Changing a nanobody's loops against the Filifactor protease Prp

The target is the ribosomal processing cysteine protease Prp from Filifactor, or possibly one domain of it: MTKISIIDNHVSKKLQISLEGHSGYADAGEDIVCSAISVLSQAIFNGITEVLKYDISYKVQDGYFYFEIPDSMLKQDSRVKALLDTFVLNLKDLEIQYKDYIKLCIEEVH

The starting binder is a nanobody of 125 residues: QVQLVESGGGSVQAGGSLRLSCAASGTISNIQVMGWFRQAPGKEREGVAALFPSSGSTYYADSVKGRFTVSLDNAKNTVYLQMNSLKPEDTALYYCAASRFPFGPALSPSAYAYWGQGTQVTVSA

Predicted starting complex, target first:
């Protein structure tokens, strides 16, 4: 099960994204669910950091990927919002298709 | 492009130590994982150790735990593999690998996009 958390944190003024756990869909190297999540999350991350040239806070380890987007960046650059909306749209579809292997949680903190 | 160059291989007797180095050059921004792999003649390439620069987390194959240590010098863009208490079974061509996209487990070759040419390690009885 891959747990994906998106927290709109109004206290810290950041959107916080974390992905953790391997999907358990198949063996390593054959797990299309892990591959889909990895490609999608890294395409969005690279879109923000390598294409749009923003420097954002992140952490990566085995079966764990975290990054955060300042609210000011979202407000100032509609391209960042478009990337994140694309991310959420596709994660929702993947959760439906692989419901036993993906859990998406979207929350707000005040 | 990322280029990886390994060094530090050689021949040692069982119980000896070697330190492998892997220097990364080129555009290395957003490298999320670096790893060491090995391939003995007639065998498949297997993961030895991995390090995630952003978290500092390290992972090891069971066969090398307690004997090998992976580390990173960010200032030199160099990853090291300290190999202690070497055994004849450690004889292999050792590869450095890196990726922006860890598509699988950290010790799986499929998680890595960039590969060095390898450095030979030979451990005699």
């Amino acid at each position: 099960m891959t747990k994906i958390s998106i927290i709109d944190n109004h206290v810290s003024k950041k959107l916080q994204i974390s992905l953790e756990g391997h999907s358990g869909y198949a063996d390593a190297g054959e797990d299309i669910v892990c591959s889909a999540i990895s490609v999608l999350s890294q395409a969005i991350f690279n879109g923000i950091t390598e294409v749009l040239k923003y420097d954002i806070s992140y952490k990566v380890q085995d079966g764990y990927f975290y990054f955060e987007i300042p609210d000011s960046m979202l407000k100032q650059d509609s391209r960042v919002k478009a990337l994140l909306d694309t991310f959420v749209l596709n994660l929702k579809d993947l959760e439906i298709q692989y419901k036993d292997y993906i859990k998406l949680c979207i929350e707000e903190v005040h | 492009q990322v280029q990886l160059v390994e060094s530090g291989g050689g021949s040692v007797q069982a119980g000896g130590s070697l330190r492998l180095s892997c220097a990364a050059s080129g555009t290395i921004s957003n490298i999320q994982v670096m790893g060491w792999f090995r391939q003995a003649p007639g065998k498949e390439r297997e993961g030895v150790a991995a390090l995630f620069p952003s978290s500092g987390s390290t992972y090891y194959a069971d066969s090398v735990k307690g004997r090998f240590t992976v580390s990173l010098d960010n200032a030199k863009n160099t990853v090291y593999l300290q190999m202690n208490s070497l055994k004849p079974e450690d004889t292999a061509l050792y590869y450095c690998a890196a990726s922006r996209f860890p598509f699988g487990p950290a010790l799986s070759p499929s998680a890595y996009a960039y590969w060095g040419q390898g450095t030979q390690v030979t451990v005699s009885a």

The site of interest combines a helical stretch of the target, bearing Ser38, Gln42, Phe45, Thr49 and Glu50, with strands carrying Tyr58 to Gln61, Tyr64 and Phe65. Target Asp55 and Asp62 lie in loops. Numbering is sequential along each chain and follows no antibody scheme.

All structures and binding effects here are model predictions, so experiments might show something different. Each mutant is built on the best design so far, called the template. The first template is the starting nanobody, which has no reliable placement on the target.

The predicted interface for S29R+S55I+P105A is likely worse than the template's. These changes touch all three binding loops, adding a positive charge to CDR1, putting a hydrophobic side chain in CDR2 and removing a rigid proline from CDR3. Neither design settles into a trustworthy pose, so contacts cannot explain the decline.

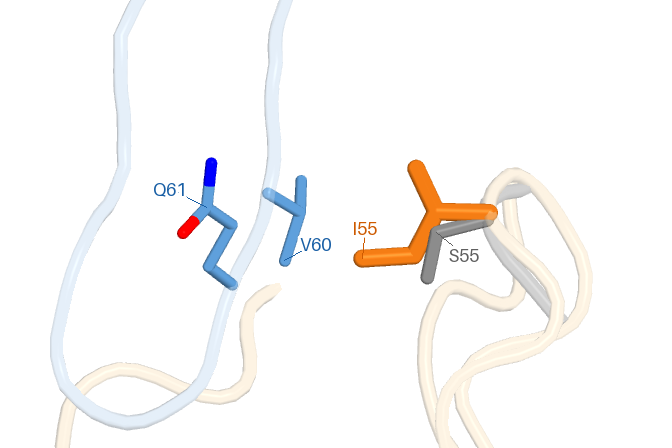
S55I is shown near target Val60 and Gln61, with the old binder laid onto the new pose and, as in all close-ups, the old side chain gray, the new one orange and target residues blue. Each close-up shows one of several predicted models, with close polar atoms joined by dashes; the text counts only contacts that most of the models share.

With F52T+P102A, the binder is expected to hold the target less avidly. It gives up an aromatic ring in CDR2 and a backbone constraint in CDR3, receiving small side chains in return. Its placement stays uncertain, and no particular contact can be blamed.

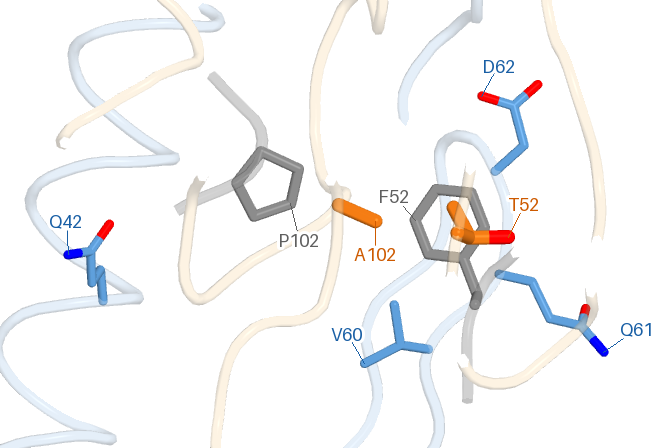
P102A and F52T are shown with target Gln42, Val60, Gln61 and Asp62.

Relative to the template, F52R+F103V+A106G is predicted to be detrimental to binding. The binder's CDR2 ring becomes a long, charged side chain, while CDR3 loses a ring and gains a flexible glycine. Less hydrophobic surface is available to bury, though without a dependable pose that explanation is a guess.

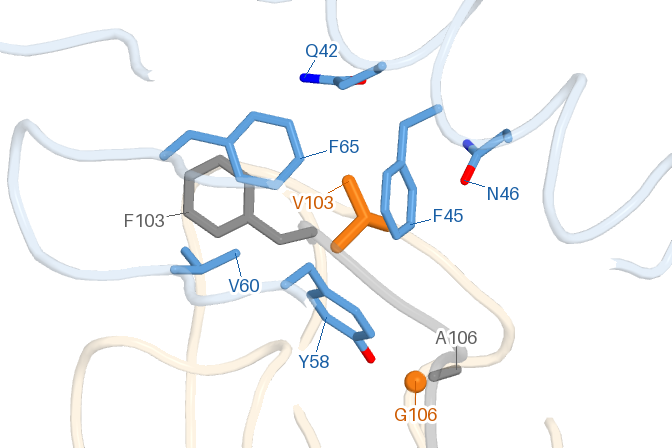
F103V and A106G are shown with target Gln42, Phe45, Tyr58 and Phe65, the old binder laid onto the new pose.

When S29Y+F52E+P102H is modeled, the complex is destabilized. Rings arrive in CDR1 and CDR3 and an acid replaces binder Phe52, but still no convincing pose emerges to interpret. The starting nanobody remains the template.

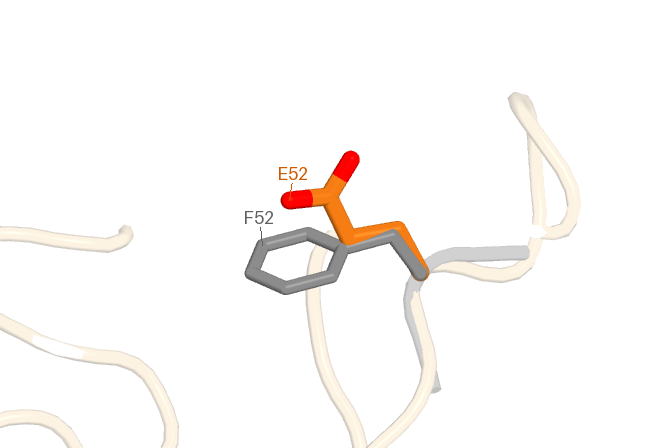
F52E is shown with the old binder laid onto the new pose and no target residue close enough to draw.

As a variant of the template, Q32F+R100K+P102F is predicted to be a far stronger binder, and a definite pose appears. In CDR1, binder Phe32 nestles against target Gln42, Phe45, Tyr58, Val60 and Phe65, a largely hydrophobic patch spanning helix and strands that should suit a ring better than a polar glutamine. In CDR3, Lys100 forms a salt bridge with target Glu50, while Phe102 lies against target Asp62 and makes a backbone hydrogen bond to target Gln42. The changes arrive together, so none can claim the gain alone. This mutant becomes the template.

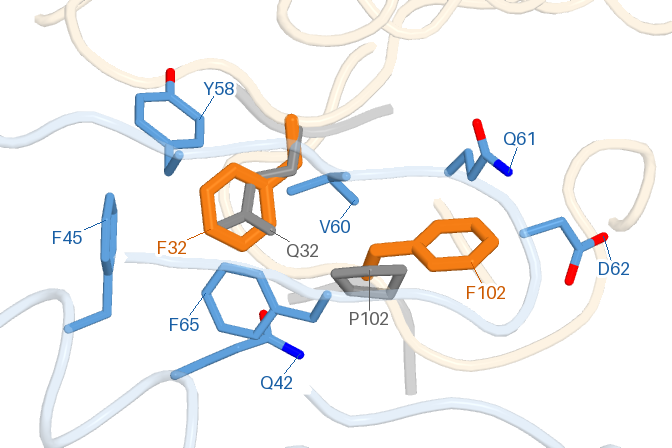
Q32F and P102F are shown with target Gln42, Phe45, Tyr58, Val60, Asp62 and Phe65.

Given S55Y+Y59R+F103W, predicted binding drops sharply. In the template, binder Ser55 hydrogen-bonds to the backbone of target Val60, Tyr59 rests on target Asp62, and Phe103 meets target Cys34 and Ser35. The mutant has no settled pose. Arginine beside an aspartate sounds attractive, but any benefit may be overwhelmed by the extra bulk at binder positions 55 and 103.

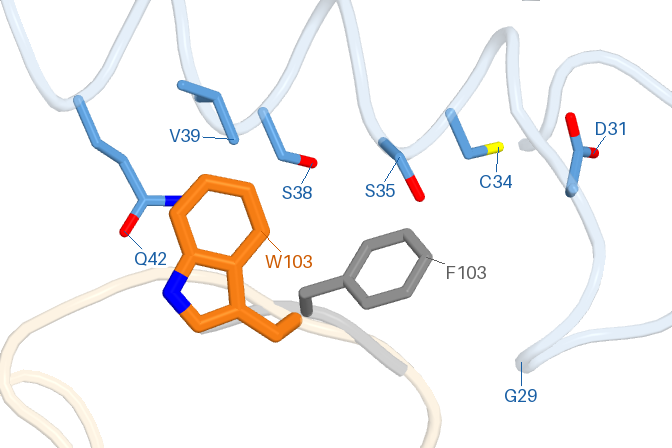
F103W is shown near target Cys34, Ser35 and Ser38, the mutant laid onto the template's pose.

The computed interface for F52Y+F103G is likely better than the template's. Binder Tyr52 covers target Val60, Gln61 and Asp62, just as phenylalanine does. Gly103 gives up the contacts with target Cys34 and Ser35 and only grazes Ser38. Hydrogen bonds appear elsewhere, from binder Tyr59 to the backbone of target Asp62 and from the backbone of binder Phe102 to target Ser38. Perhaps glycine lets CDR3 settle differently, although the added hydroxyl may also contribute. Both changes enter the template.

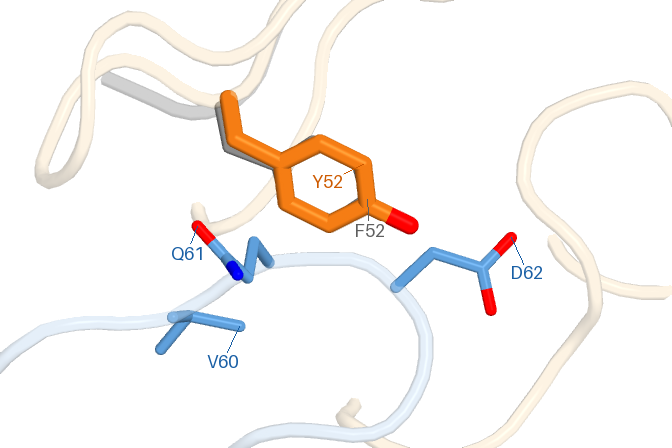
F52Y is shown beside target Val60, Gln61 and Asp62.

With S54W+S57T, the modeled binder may well grip the target far less avidly. Binder Ser54 normally fits against target Tyr58 and Lys59 and hydrogen-bonds to the Val60 backbone, while binder Ser57 bonds to target Gln61. The mutant cannot be placed reliably. Tryptophan is plausibly too large for such a close approach to the strand, though the threonine is not tested separately.

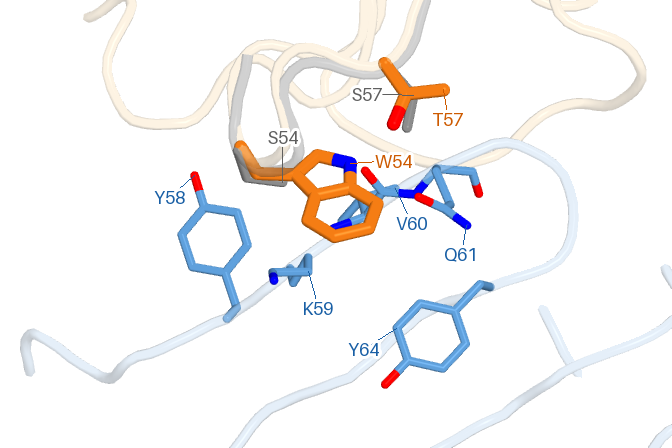
S54W and S57T are shown along target Tyr58 to Gln61, the mutant laid onto the template's pose.

S55E+F101H+S110L is expected to be highly detrimental to binding relative to the template, and the pose becomes uncertain. Glutamate replaces the small binder serine that bonds to the backbone of target Val60, and histidine replaces a ring lying on target Ser38, Val39 and Gln42. Binder Ser110 has no lasting contact to lose. Both mutants that enlarge Ser55 in a well-placed template fare badly, which suggests limited room there without proving it.

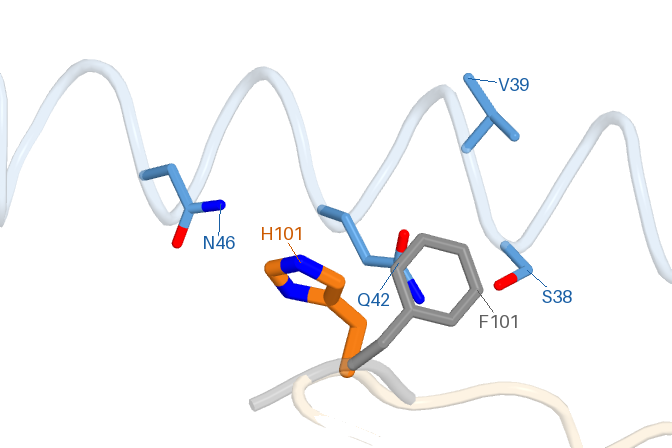
F101H is shown with target Ser38, Val39, Gln42 and Asn46.

When F101Y+P105V is modeled, the stability of the complex is about unchanged. Binder Tyr101 keeps the contact with target Gln42 but not those with Ser38 and Val39. Val105 only brushes target Ala28, where proline sits snugly, and binder Ala106 loses its backbone hydrogen bond to target Asp62. These contacts seem to be comparatively dispensable. The template stays as it is.

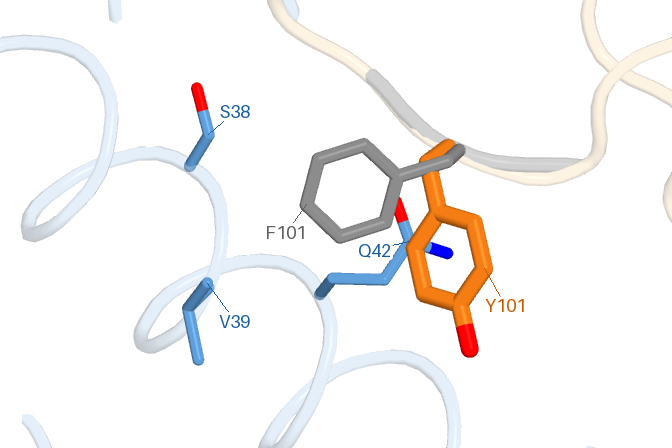
F101Y is shown with target Ser38, Val39 and Gln42.

As a variant of the template, Y52F+K100W is predicted to be a much weaker binder. Locally, little looks amiss: binder Phe52 still covers target Val60 to Asp62, and Trp100 keeps the backbone hydrogen bond that Lys100 now makes to target Gln42, also leaning on that residue. The losses lie elsewhere. Binder Tyr59 no longer bonds to the backbone of target Asp62, and Phe102 loses its backbone bonds to target Ser38 and Gln42. The bulky tryptophan, the missing hydroxyl or both may shift neighboring residues out of alignment.

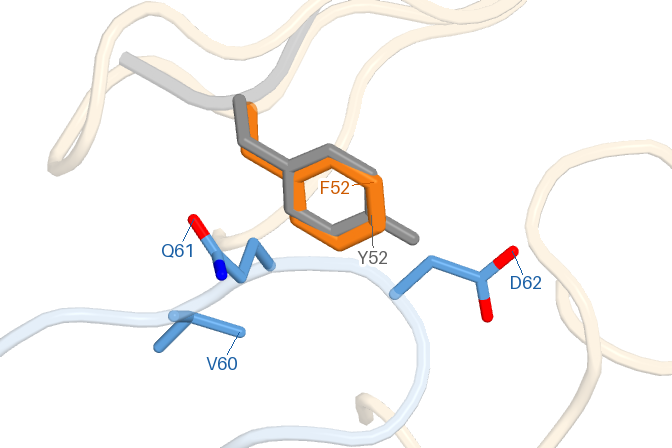
Y52F is shown beside target Val60, Gln61 and Asp62.

Given F32Q+F102P+G103F, computed binding falls steeply. All three changes restore starting residues. Binder Gln32 reaches only Val60 of the target's hydrophobic patch. Phe102, which in this template lies on target Gly63, Tyr64 and Phe65 and bonds through its backbone to Ser38 and Gln42, gives way to a proline making only glancing contact. Proline constrains the backbone and lacks an amide hydrogen, either of which could matter. Binder Asn30 also loses its hold on target Phe45, Thr49 and Glu50, suggesting that the two lost rings help seat the wider interface.

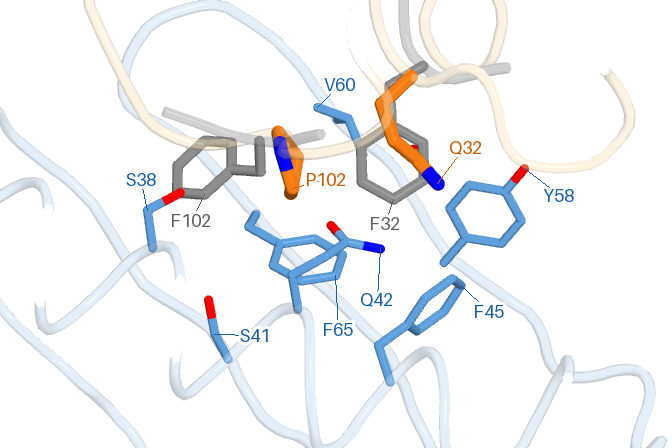
F102P and F32Q are shown with target Ser38, Gln42, Phe45, Tyr58, Val60 and Phe65.

The predicted interface for N30Y+Y52L+G104D is likely far worse than the template's, and no clear pose remains. Binder Asn30 ordinarily touches target Phe45 and hydrogen-bonds to Thr49, Glu50 and Tyr58, a network that a rigid tyrosine may not reproduce. Leucine removes the flat ring at binder position 52, and aspartate puts a negative charge where Gly104 skims target Asp62. Any of these could be costly.

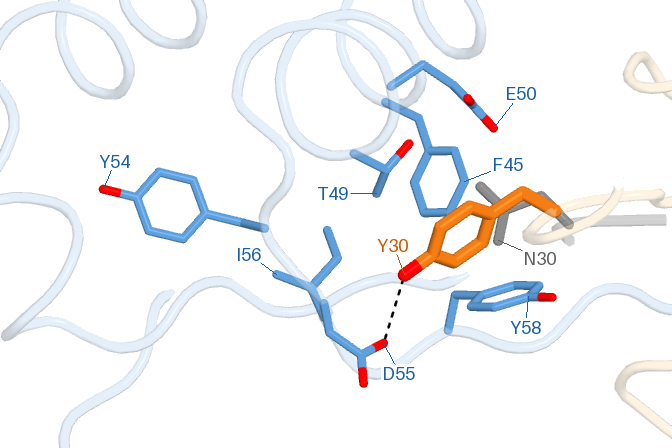
N30Y is shown with target Phe45, Thr49, Glu50, Asp55 and Tyr58.

With I31V+F32I+Y52R, the binder is expected to bind much less avidly, and its placement is again unreliable. Binder Ile31 makes only slight contact with target Tyr58, so suspicion falls on the two lost rings. Isoleucine is hydrophobic but may not span the patch that Phe32 covers, and flexible arginine may be a poor substitute for Tyr52 along the target strand.

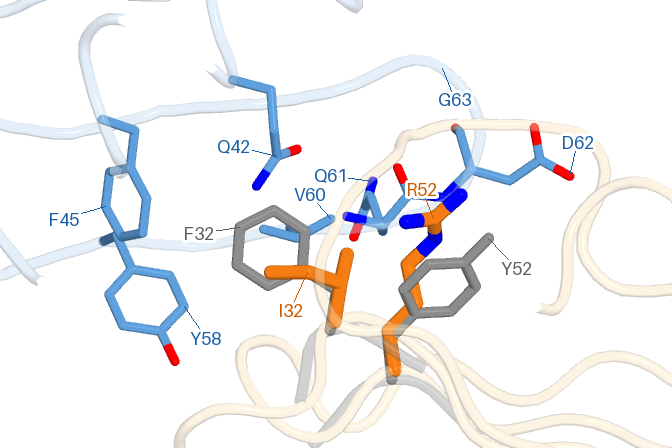
F32I and Y52R are shown with target Phe45, Tyr58, Val60 and Asp62, the mutant laid onto the template's pose.

Relative to the template, Y52K+Y59V is predicted to be severely detrimental to binding. Both CDR2 tyrosines normally lie against target Asp62, with Tyr59 also bonding to its backbone, and without them no firm pose is found. Once more, offering this aspartate a positive charge fails to rescue a mutant. The surface around it appears to prefer aromatic packing.

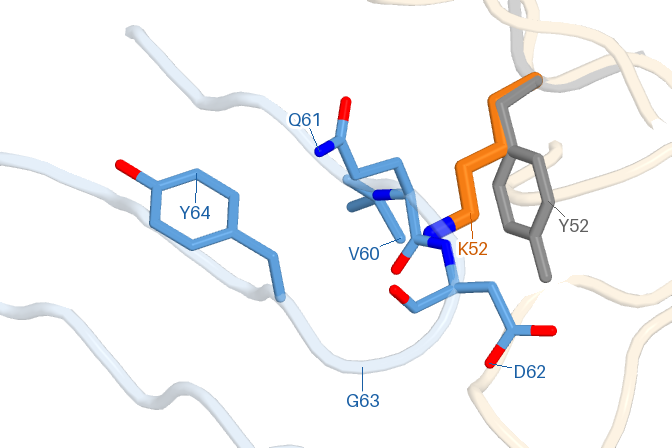
Y52K is shown near target Val60 to Tyr64, the mutant laid onto the template's pose.

When N30R+S57A+F101H is modeled, the complex is stabilized. Binder Arg30 exchanges the asparagine's hydrogen bonds for salt bridges with target Glu50 and Asp55, while lying along Phe45, Thr49 and Tyr58. Binder Ala57 touches target Gln61 without the serine's hydrogen bond, His101 retains only target Gln42, and Phe102 loses its backbone bond to target Ser38. The arginine's reach and charge plausibly outweigh these losses, although it is not tested alone. Histidine's presence here also suggests it is not the main problem in S55E+F101H+S110L. All three changes are kept.

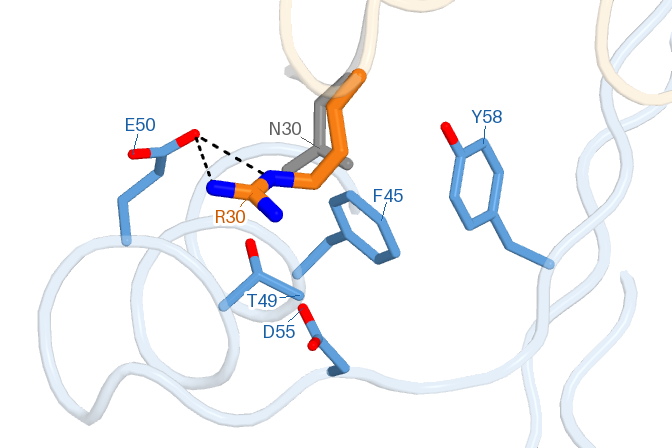
N30R is shown with target Phe45, Thr49, Glu50, Asp55 and Tyr58.

This last mutant is the best design overall, with a confidently modeled interface and far better predicted binding than the start. It carries N30R+Q32F+F52Y+S57A+R100K+F101H+P102F+F103G: QVQLVESGGGSVQAGGSLRLSCAASGTISRIFVMGWFRQAPGKEREGVAALYPSSGATYYADSVKGRFTVSLDNAKNTVYLQMNSLKPEDTALYYCAASKHFGGPALSPSAYAYWGQGTQVTVSA

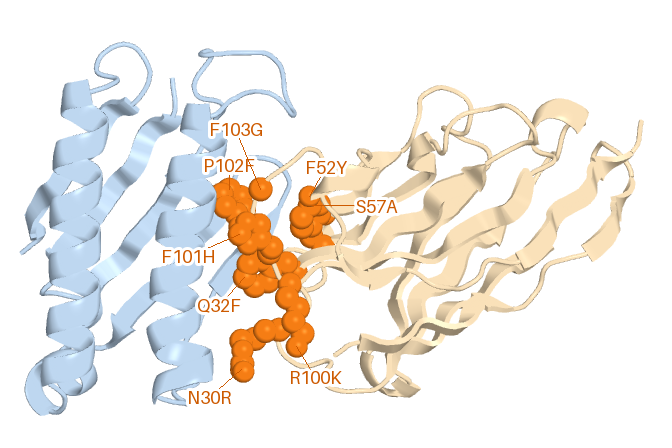
The whole final complex is shown with the target pale blue, the binder pale orange and side chains that differ from the start as orange spheres.

Against this target, the predictions favor an aromatic core: binder Phe32 on the patch around target Phe45, Tyr58, Val60 and Phe65, and binder Phe102 against target Ser38 and Gly63 to Phe65, with its backbone bonded to Gln42. Beside that core, they favor a long, positive side chain at binder position 30 to reach target Glu50 and Asp55. In CDR2, they favor tyrosines at 52 and 59 around target Asp62, and small serines at 54 and 55 that bond to the backbone of target Val60. Binder position 101 accepts several kinds of ring, while 57 and 103 can be small.

The predictions disfavor mutants that strip the rings from binder positions 32, 52, 59 or 102, add bulk at 54, 55 or 100, or trade a CDR2 tyrosine for a positive charge. Because every mutant combines changes, each of these preferences is an inference from the overall pattern.